Designing an antibody Fv against an acyl carrier protein

This site on an acyl carrier protein from Actinomycetes poses a mixed chemical problem. Acidic side chains, hydrophobic helix residues and glycine-containing loops lie close together, so a binder must cover nonpolar surface while supplying partners for the polar groups it takes out of water.

Target sequence: MSERVPTSTRDEVRQRILDWLGEELGDPHITGADNFLELGGHSMMAIELKTRIAREYGLSIGLADLFQRSISVAVARAEDGKATV

Starting Fv: VH: DVQLQESGPSLVKPSQTLSLTCSVTGDSKSTRALSWIRKFPGNRLEYMGYVLYGGNAGYNPSLKSRISITRDTSKNQYYLDLNSVTTEDTATYYCANRALHYWGQGTLVTVSA VL: DIVLTQSPATLSVTPGNSVSLSCRASQSIIIALHWYQQKSHESPRLLIKYTSTLESGIPSRFSGSGSGTDFTLSINSVETEDFGMYFCQQDLIALKTFGGGTKLEIK

The predicted pose of the binder on its target:
């Protein structure tokens, strides 16, 4: 199940998150080593980010990971989407 | 470790502008976005607003016409300007990171004629 | 605007007894509720983040619970160092707000 989302897709997801956060927070220096909350994120942004990534890529990012870990770690720990019918 | 320190006048006259500086030392990644908070004499806390790394700011609607929060990334300093102060603005002013985990020690500002 | 209402305003307790402090939100904030302690002449100190996650270095006698609109901070076996002000704070949206506070004082 987790093997259905390749590593290159996770790299793409990470970069999309960094780009989105850079625009939303006005911070061109965001990297995967940064923490979402320390950058200025808040809970509604986290929920929107989780929803977008699940819809677009089939990855479920944990909100606790997003709040407590680096962006790269949160993406690496994200669960693959549910199996289809 | 990150440290935040507020500085500025302790006494301001009514109708003037209160201007405070927050200086940040240590790990700057925890303070790329910064907040100002004040505590009134009755122990009520008010979140005044924030500034993000790129300079975008958000303000408490109760202060919106009077408040400006800015930053100087070269000095690692953040600024609060509160215009047209009254005695109701007497408070202890704090800077803190956006997550409100690291706080300065606070500075008491009295607005009095 | 998200309003946080704390009760009671003042809570008198003998050291060794346990207490609970209430915070109610004017709308659902899911679990985006944090608790702070502020003692006289000190800056606020984060105790609990996201309803129930204890901040590093905070004694285990502190705990948090709740969701949606109703939240509780519990202190088991209050110690003399625990007296002071307690505030809840929401971060569901960009503009944060604080509750009015509960003063915990010696009985």
């Amino acid at each position: 199940m987790s093997e259905r989302v390749p590593t290159s897709t996770r790299d793409e997801v990470r970069q999309r998150i960094l780009d989105w956060l850079g625009e939303e927070l006005g911070d061109p220096h965001i990297t995967g080593a940064d923490n979402f909350l320390e950058l200025g994120g808040h809970s509604m942004m986290a929920i929107e980010l989780k929803t977008r990534i699940a819809r677009e890529y089939g990855l479920s990012i944990g909100l606790a990971d997003l709040f407590q870990r680096s962006i790269s770690v949160a993406v690496a720990r994200a669960e693959d989407g549910k199996a289809t019918v | 470790d990150v440290q935040l320190q507020e500085s500025g006048p302790s006494l301001v006259k009514p109708s003037q502008t209160l201007s405070l500086t927050c200086s940040v030392t240590g790990d700057s990644k925890s303070t790329r976005a910064l907040s100002w908070i004040r505590k009134f004499p009755g122990n009520r806390l008010e979140y005044m607003g924030y500034v993000l790394y790129g300079g975008n700011a958000g303000y408490n609607p109760s202060l919106k016409s009077r408040i400006s929060i800015t930053r100087d990334t070269s000095k690692n300093q953040y600024y609060l300007d509160l215009n047209s102060v009254t005695t109701e603005d007497t408070a202890t002013y704090y800077c803190a990171n956006r997550a409100l985990h690291y706080w300065g020690q606070g500075t008491l500002v009295t607005v009095s004629a | 605007d998200i309003v946080l209402t704390q009760s009671p305003a003042t809570l008198s307790v003998t050291p060794g007894n346990s207490v609970s402090l209430s915070c109610r939100a004017s709308q659902s904030i899911i679990i985006a509720l944090h608790w702070y302690q502020q003692k006289s002449h000190e800056s606020p100190r984060l105790l609990i983040k996201y309803t129930s996650t204890l901040e590093s270095g905070i004694p285990s006698r502190f705990s948090g619970s709740g969701s949606g609109t109703d939240f509780t901070l519990s202190i088991n076996s209050v110690e003399t160092e625990d007296f002071g002000m307690y505030f809840c704070q929401q971060d569901l949206i960009a503009l944060k707000t604080f509750g009015g506070g509960t003063k915990l004082e010696i009985k």

Numbering runs sequentially along each chain and follows no antibody convention. All structures and changes in binding here come from computation, not experiment. Each variant is built on and compared with the working design, the best so far, which is initially the starting Fv.

1. Problem: Does heavy-chain S30N retain, exceed or fall short of the working design's binding? Solution: It is predicted to retain it. In CDR-H1, Ser30 only grazes target Glu38, whereas the longer Asn rests against it. The closer contact brings no evident benefit, so Ser stays.

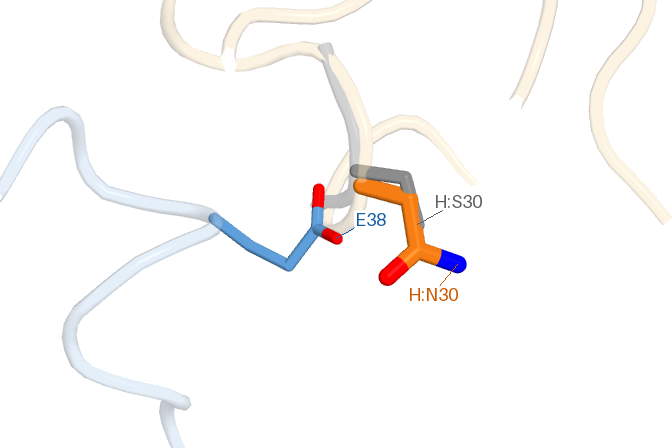
Heavy-chain S30N beside target Glu38, with the old side chain gray, the new one orange and the target blue. Here and below, any dashes link polar atoms that lie close in one sampled model; the discussion ignores those that don't recur across predictions.

2. Problem: Is light-chain I93P affinity-enhancing, affinity-reducing or affinity-neutral? Solution: Affinity-neutral, as modelled. Either CDR-L3 residue just brushes target His42, although Pro lets neighbouring light-chain Ala94 settle against that histidine. Ile stays.

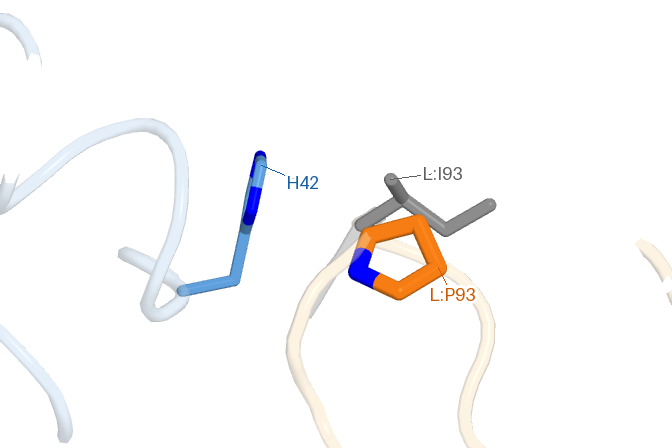
Light-chain I93P near target His42.

3. Problem: Is heavy-chain Y53F/light-chain D91E worth making? Solution: Probably not; binding is predicted to fall. In CDR-H2, Phe still covers target Asp27, Pro28 and His29 but loses tyrosine's hydrogen bond to His29. In CDR-L3, Glu keeps aspartate's hydrogen bonding to target Ser43 and reaches His42. The missing hydroxyl or the longer acid could be responsible, and neither mutation is kept.

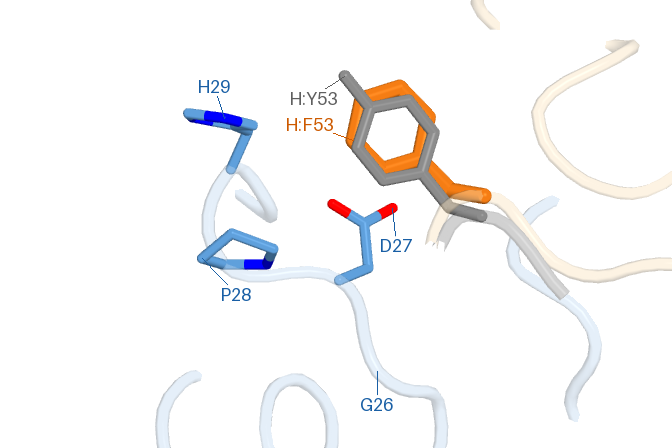
Heavy-chain Y53F with target Asp27, Pro28 and His29.

4. Problem: Does light-chain T53S strengthen binding? Solution: No, computed binding stays about the same. This CDR-L2 position makes only glancing contact with target Gln68 either way, so threonine's methyl group seems unimportant. Thr stays.

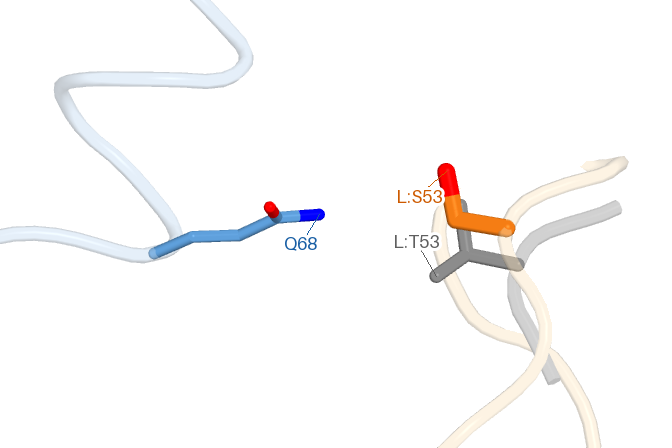
Light-chain T53S near target Gln68.

5. Problem: Should light-chain Y50F/D91P leave binding intact or change it? Solution: It is expected to leave it intact. In CDR-L2, Phe keeps tyrosine's contacts with target Leu37 and Phe67 and adds Gln68. Pro91 trades hydrogen bonds to target Ser43 for contact with Leu37, while the backbone of light-chain Leu92 switches partners from target His42 and Met44 to Ser43. Gains and losses may cancel, and the pair is not adopted.

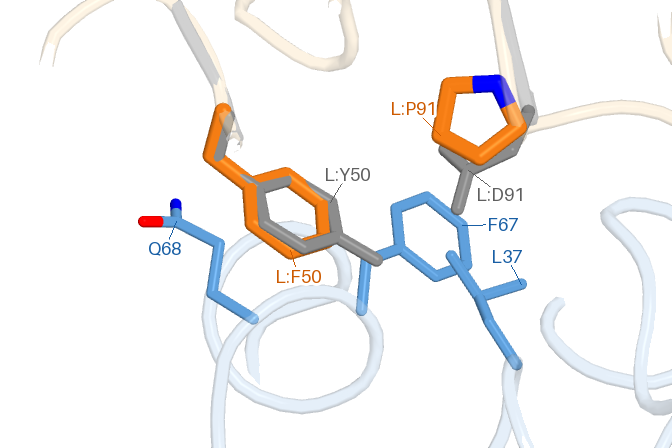
Light-chain Y50F/D91P with target Leu37, Phe67 and Gln68, the old binder superimposed on the new pose.

6. Problem: Before heavy-chain G54N is ordered, does it hurt binding? Solution: No, the prediction is essentially neutral. A backbone hydrogen bond from this CDR-H2 glycine to target Gly26 gives way to packing against the same residue, apparently an even exchange. Gly stays.

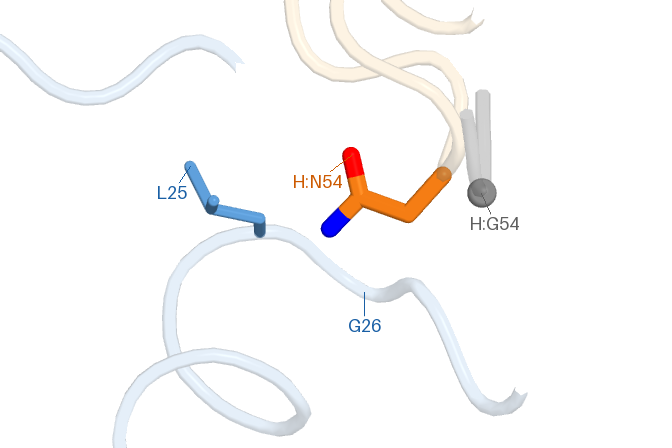
Heavy-chain G54N beside target Leu25 and Gly26.

7. Problem: Does heavy-chain K29R/light-chain Y50H retain, exceed or fall short of the working design's binding? Solution: It is predicted to exceed it. In CDR-H1, Lys29 scarcely reaches target Asp34 and Glu38, whereas Arg lies against Asp34 and forms a salt bridge, which heavy-chain Arg32 gives up. Light-chain His50 keeps contact with target Phe67 but releases Leu37. Arginine's long reach and flat, charged tip plausibly suit the carboxylate, though either mutation could supply the gain. Both enter the working design.

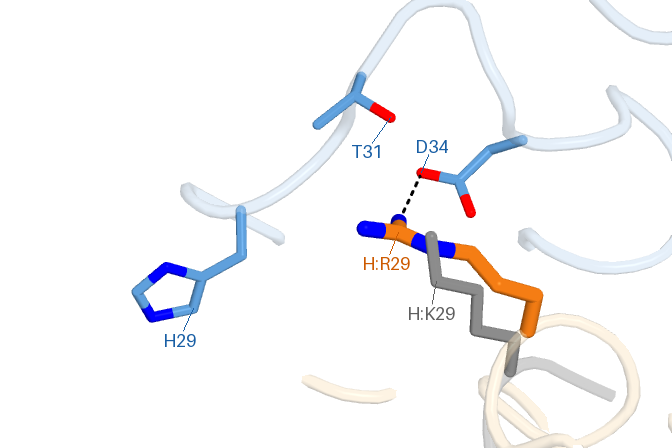
Heavy-chain K29R with target His29, Thr31 and Asp34.

8. Problem: Is heavy-chain R29Y/light-chain L92P affinity-enhancing, affinity-reducing or affinity-neutral? Solution: Strongly affinity-reducing, as modelled. Tyr forfeits the salt bridge to target Asp34 and finds no lasting contact. In CDR-L3, Leu92 lies against target Met44 and hydrogen-bonds through its backbone to His42 and Met44; Pro, which lacks an amide hydrogen and restricts the backbone, only skims them. Both losses may contribute, and the pair is dropped.

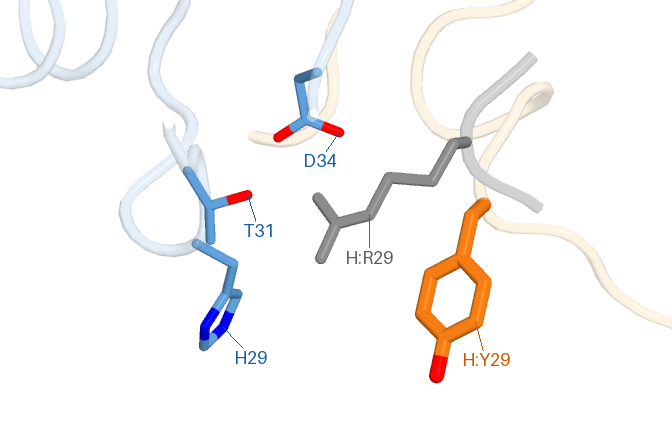
Heavy-chain R29Y with target His29, Thr31 and Asp34.

9. Problem: Is light-chain S52T worth making? Solution: Not for binding; no change is expected. Neither residue at this CDR-L2 position engages the target consistently, so Ser stays.

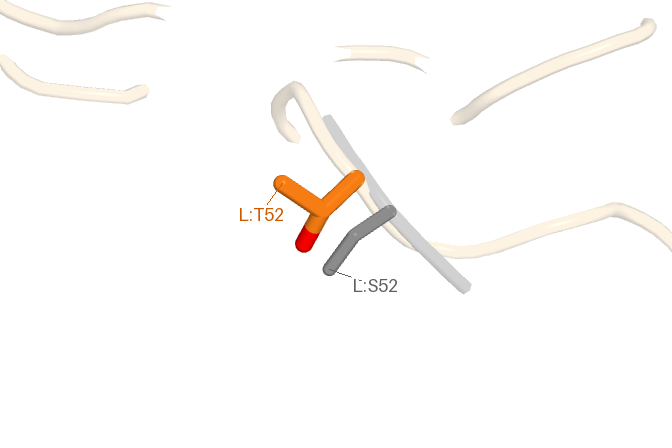
Light-chain S52T, with no target residue near enough to draw.

10. Problem: Does light-chain D91N strengthen binding? Solution: No, predicted binding weakens. Asn preserves backbone bonding with target Ser43 but loses aspartate's side-chain hydrogen bond to it. A carboxylate may suit that hydroxyl better in this arrangement, although the neutral Y50F/D91P variant suggests that other contacts can compensate. Asp stays.

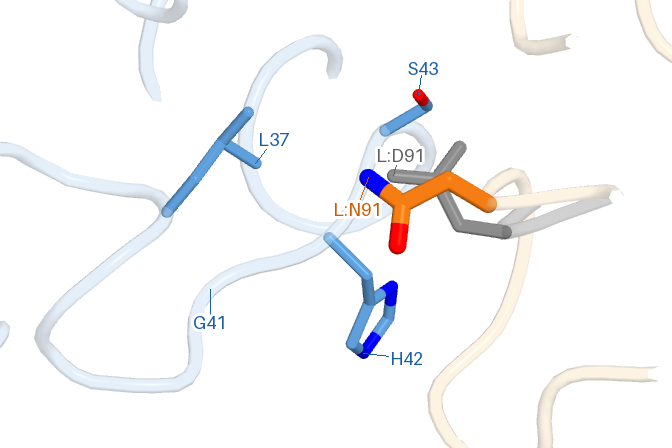
Light-chain D91N with target Leu37, Gly41, His42 and Ser43.

11. Problem: Should heavy-chain T31P/L52M leave binding intact or change it? Solution: The predicted change is for the worse. Position 31 in CDR-H1 has no stable target contact either way, while Met52 in CDR-H2 keeps leucine's contact with target Leu25 and adds Gly40. Heavy-chain Arg32 even regains its salt bridge to target Asp34. The contacts do not explain the decline, and both mutations are dropped.

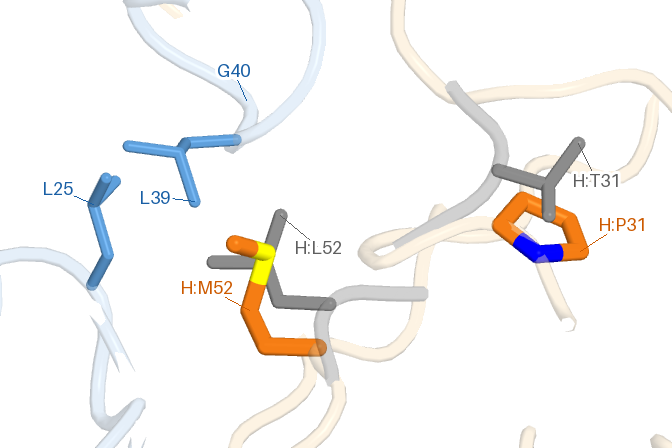
Heavy-chain T31P/L52M with target Leu25, Leu39 and Gly40.

12. Problem: Before heavy-chain L52F/light-chain A32K is ordered, does it hurt binding? Solution: Yes, predicted binding suffers badly. Leu52 rests on target Leu25, and Ala32 in CDR-L1 just reaches target Ser43. The variant has no reliably modelled bound position, so its contacts are unknown. Either larger side chain might crowd the interface, and neither is kept.

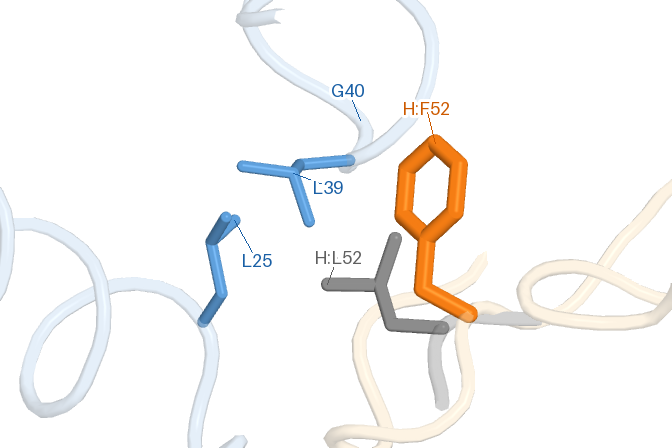
Heavy-chain L52F with target Leu25, Leu39 and Gly40.

13. Problem: Does light-chain L92N retain, exceed or fall short of the working design's binding? Solution: It is predicted to fall far short. With Asn, the complex cannot be modelled with confidence. Asn could in principle make leucine's backbone hydrogen bonds, so the likely loss is nonpolar packing against target Met44. Leu stays.

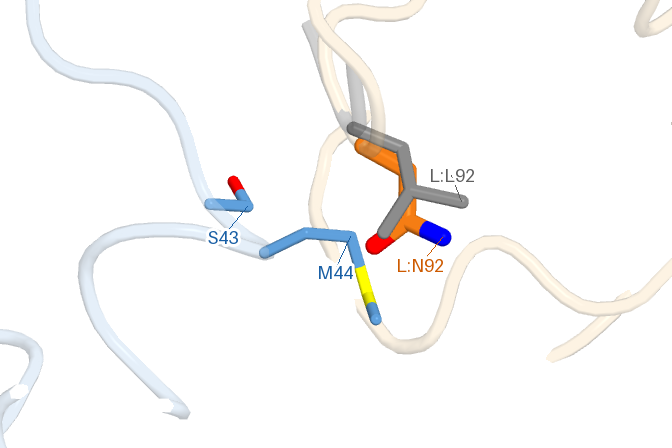
Light-chain L92N with target Ser43 and Met44.

14. Problem: Is heavy-chain Y53S/light-chain L92Y affinity-enhancing, affinity-reducing or affinity-neutral? Solution: Sharply affinity-reducing, by prediction. Ser53 replaces ring packing against target Asp27 and His29 with a hydrogen bond to Asp27. Tyr92 keeps leucine's backbone bonds and contact with target Met44, and also meets Ser43. Lost aromatic surface at 53 or extra bulk at 92 might be the cause, but the pair cannot separate them. Both are dropped.

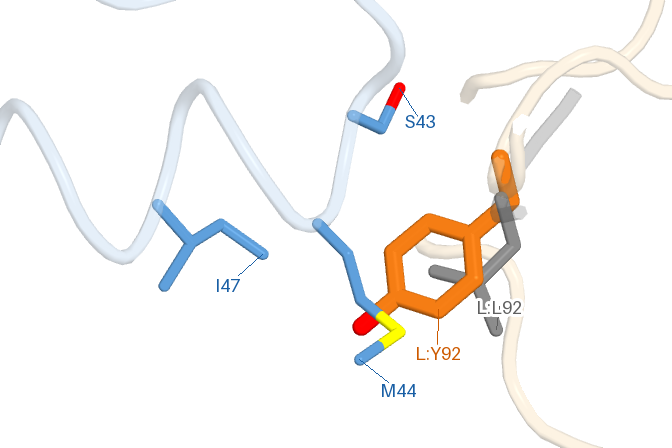
Light-chain L92Y with target Ser43, Met44 and Ile47.

15. Problem: Is light-chain A94G worth making? Solution: Probably not; weaker binding is predicted. Ala and Gly both sit at the fringe of target His42, so direct contacts offer no explanation. Glycine may make CDR-L3 too flexible. Ala stays.

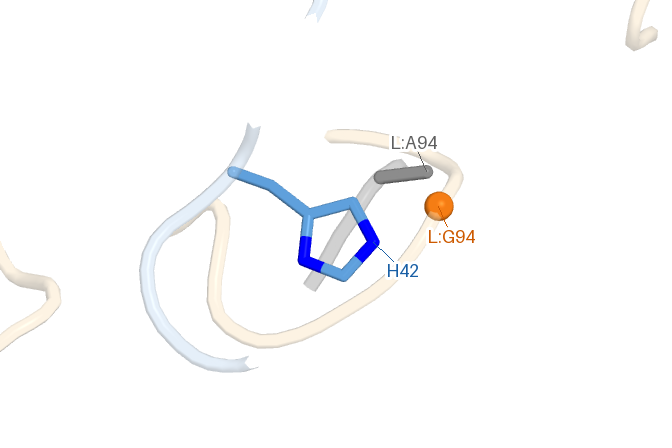
Light-chain A94G near target His42.

16. Problem: Does heavy-chain R29H/light-chain D91T strengthen binding? Solution: No, computed binding gets weaker. Histidine, usually uncharged, offers target Asp34 a hydrogen bond in place of a salt bridge. Thr91 keeps backbone bonding with target Ser43 but, like Asn, loses aspartate's side-chain bond. Removing either charge could be costly, and neither mutation is kept.

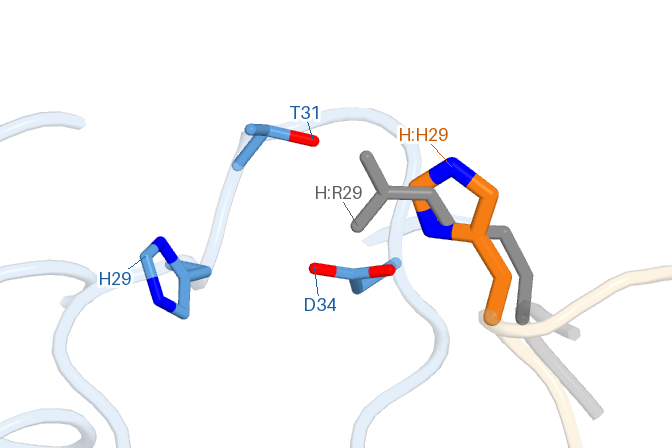
Heavy-chain R29H with target His29, Thr31 and Asp34.

17. Problem: Should heavy-chain R98N leave binding intact or change it? Solution: It is predicted to change it greatly for the better. In CDR-H3, Arg98 simply lies against target Gly40. Asn keeps that contact and hydrogen-bonds to the backbone of target Leu37 and Gly41, suggesting that a short amide fits this exposed main chain better than a long cation. Heavy-chain Ser30 replaces heavy-chain Asn97 as the hydrogen-bond partner of target Glu38, and heavy-chain Arg29 gains a bond to the backbone of target His29. The mutation is adopted.

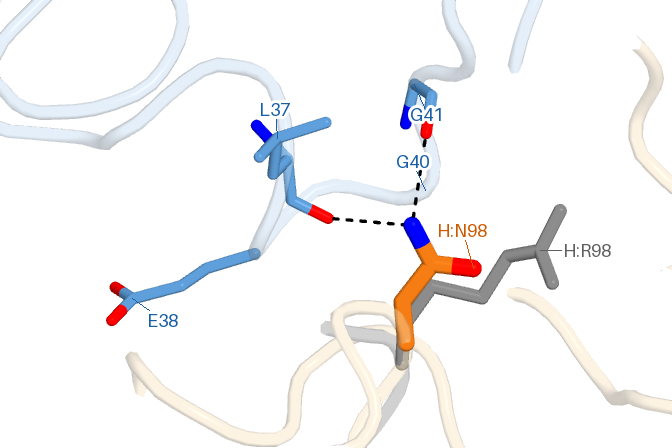
Heavy-chain R98N with target Leu37, Glu38, Gly40 and Gly41.

The best design overall carries heavy-chain K29R/R98N and light-chain Y50H. It is predicted to bind far better than the starting Fv, through a confidently modelled interface.

Final Fv: VH: DVQLQESGPSLVKPSQTLSLTCSVTGDSRSTRALSWIRKFPGNRLEYMGYVLYGGNAGYNPSLKSRISITRDTSKNQYYLDLNSVTTEDTATYYCANNALHYWGQGTLVTVSA VL: DIVLTQSPATLSVTPGNSVSLSCRASQSIIIALHWYQQKSHESPRLLIKHTSTLESGIPSRFSGSGSGTDFTLSINSVETEDFGMYFCQQDLIALKTFGGGTKLEIK

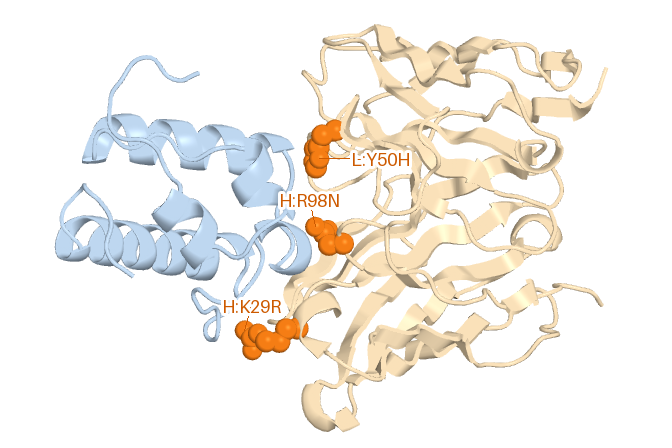
The final complex, with the target pale blue, the binder pale orange and side chains that differ from the start as orange spheres.

Against this target, the predictions most clearly favor a short amide at heavy-chain 98, bonding to the target backbone around Gly40. They also favor a design with arginines at heavy-chain 29 and 32, facing target Asp34 and Asp27. In the light chain, they prefer Asp91 for target Ser43 and hydrophobic Leu92 for target Met44, both also bonding through their backbones. Heavy-chain Leu52 and Tyr53 and light-chain His50 cover target Leu25, Asp27 and Phe67 respectively, although the evidence for these, as for heavy-chain Arg29, comes only from paired mutations.

The predictions disfavor Asn at light-chain 91 or 92 and Gly at light-chain 94. Less certainly, they argue against removing the charge at heavy-chain 29, replacing heavy-chain Leu52 or Tyr53, and placing Lys at light-chain 32 or Pro or Tyr at light-chain 92.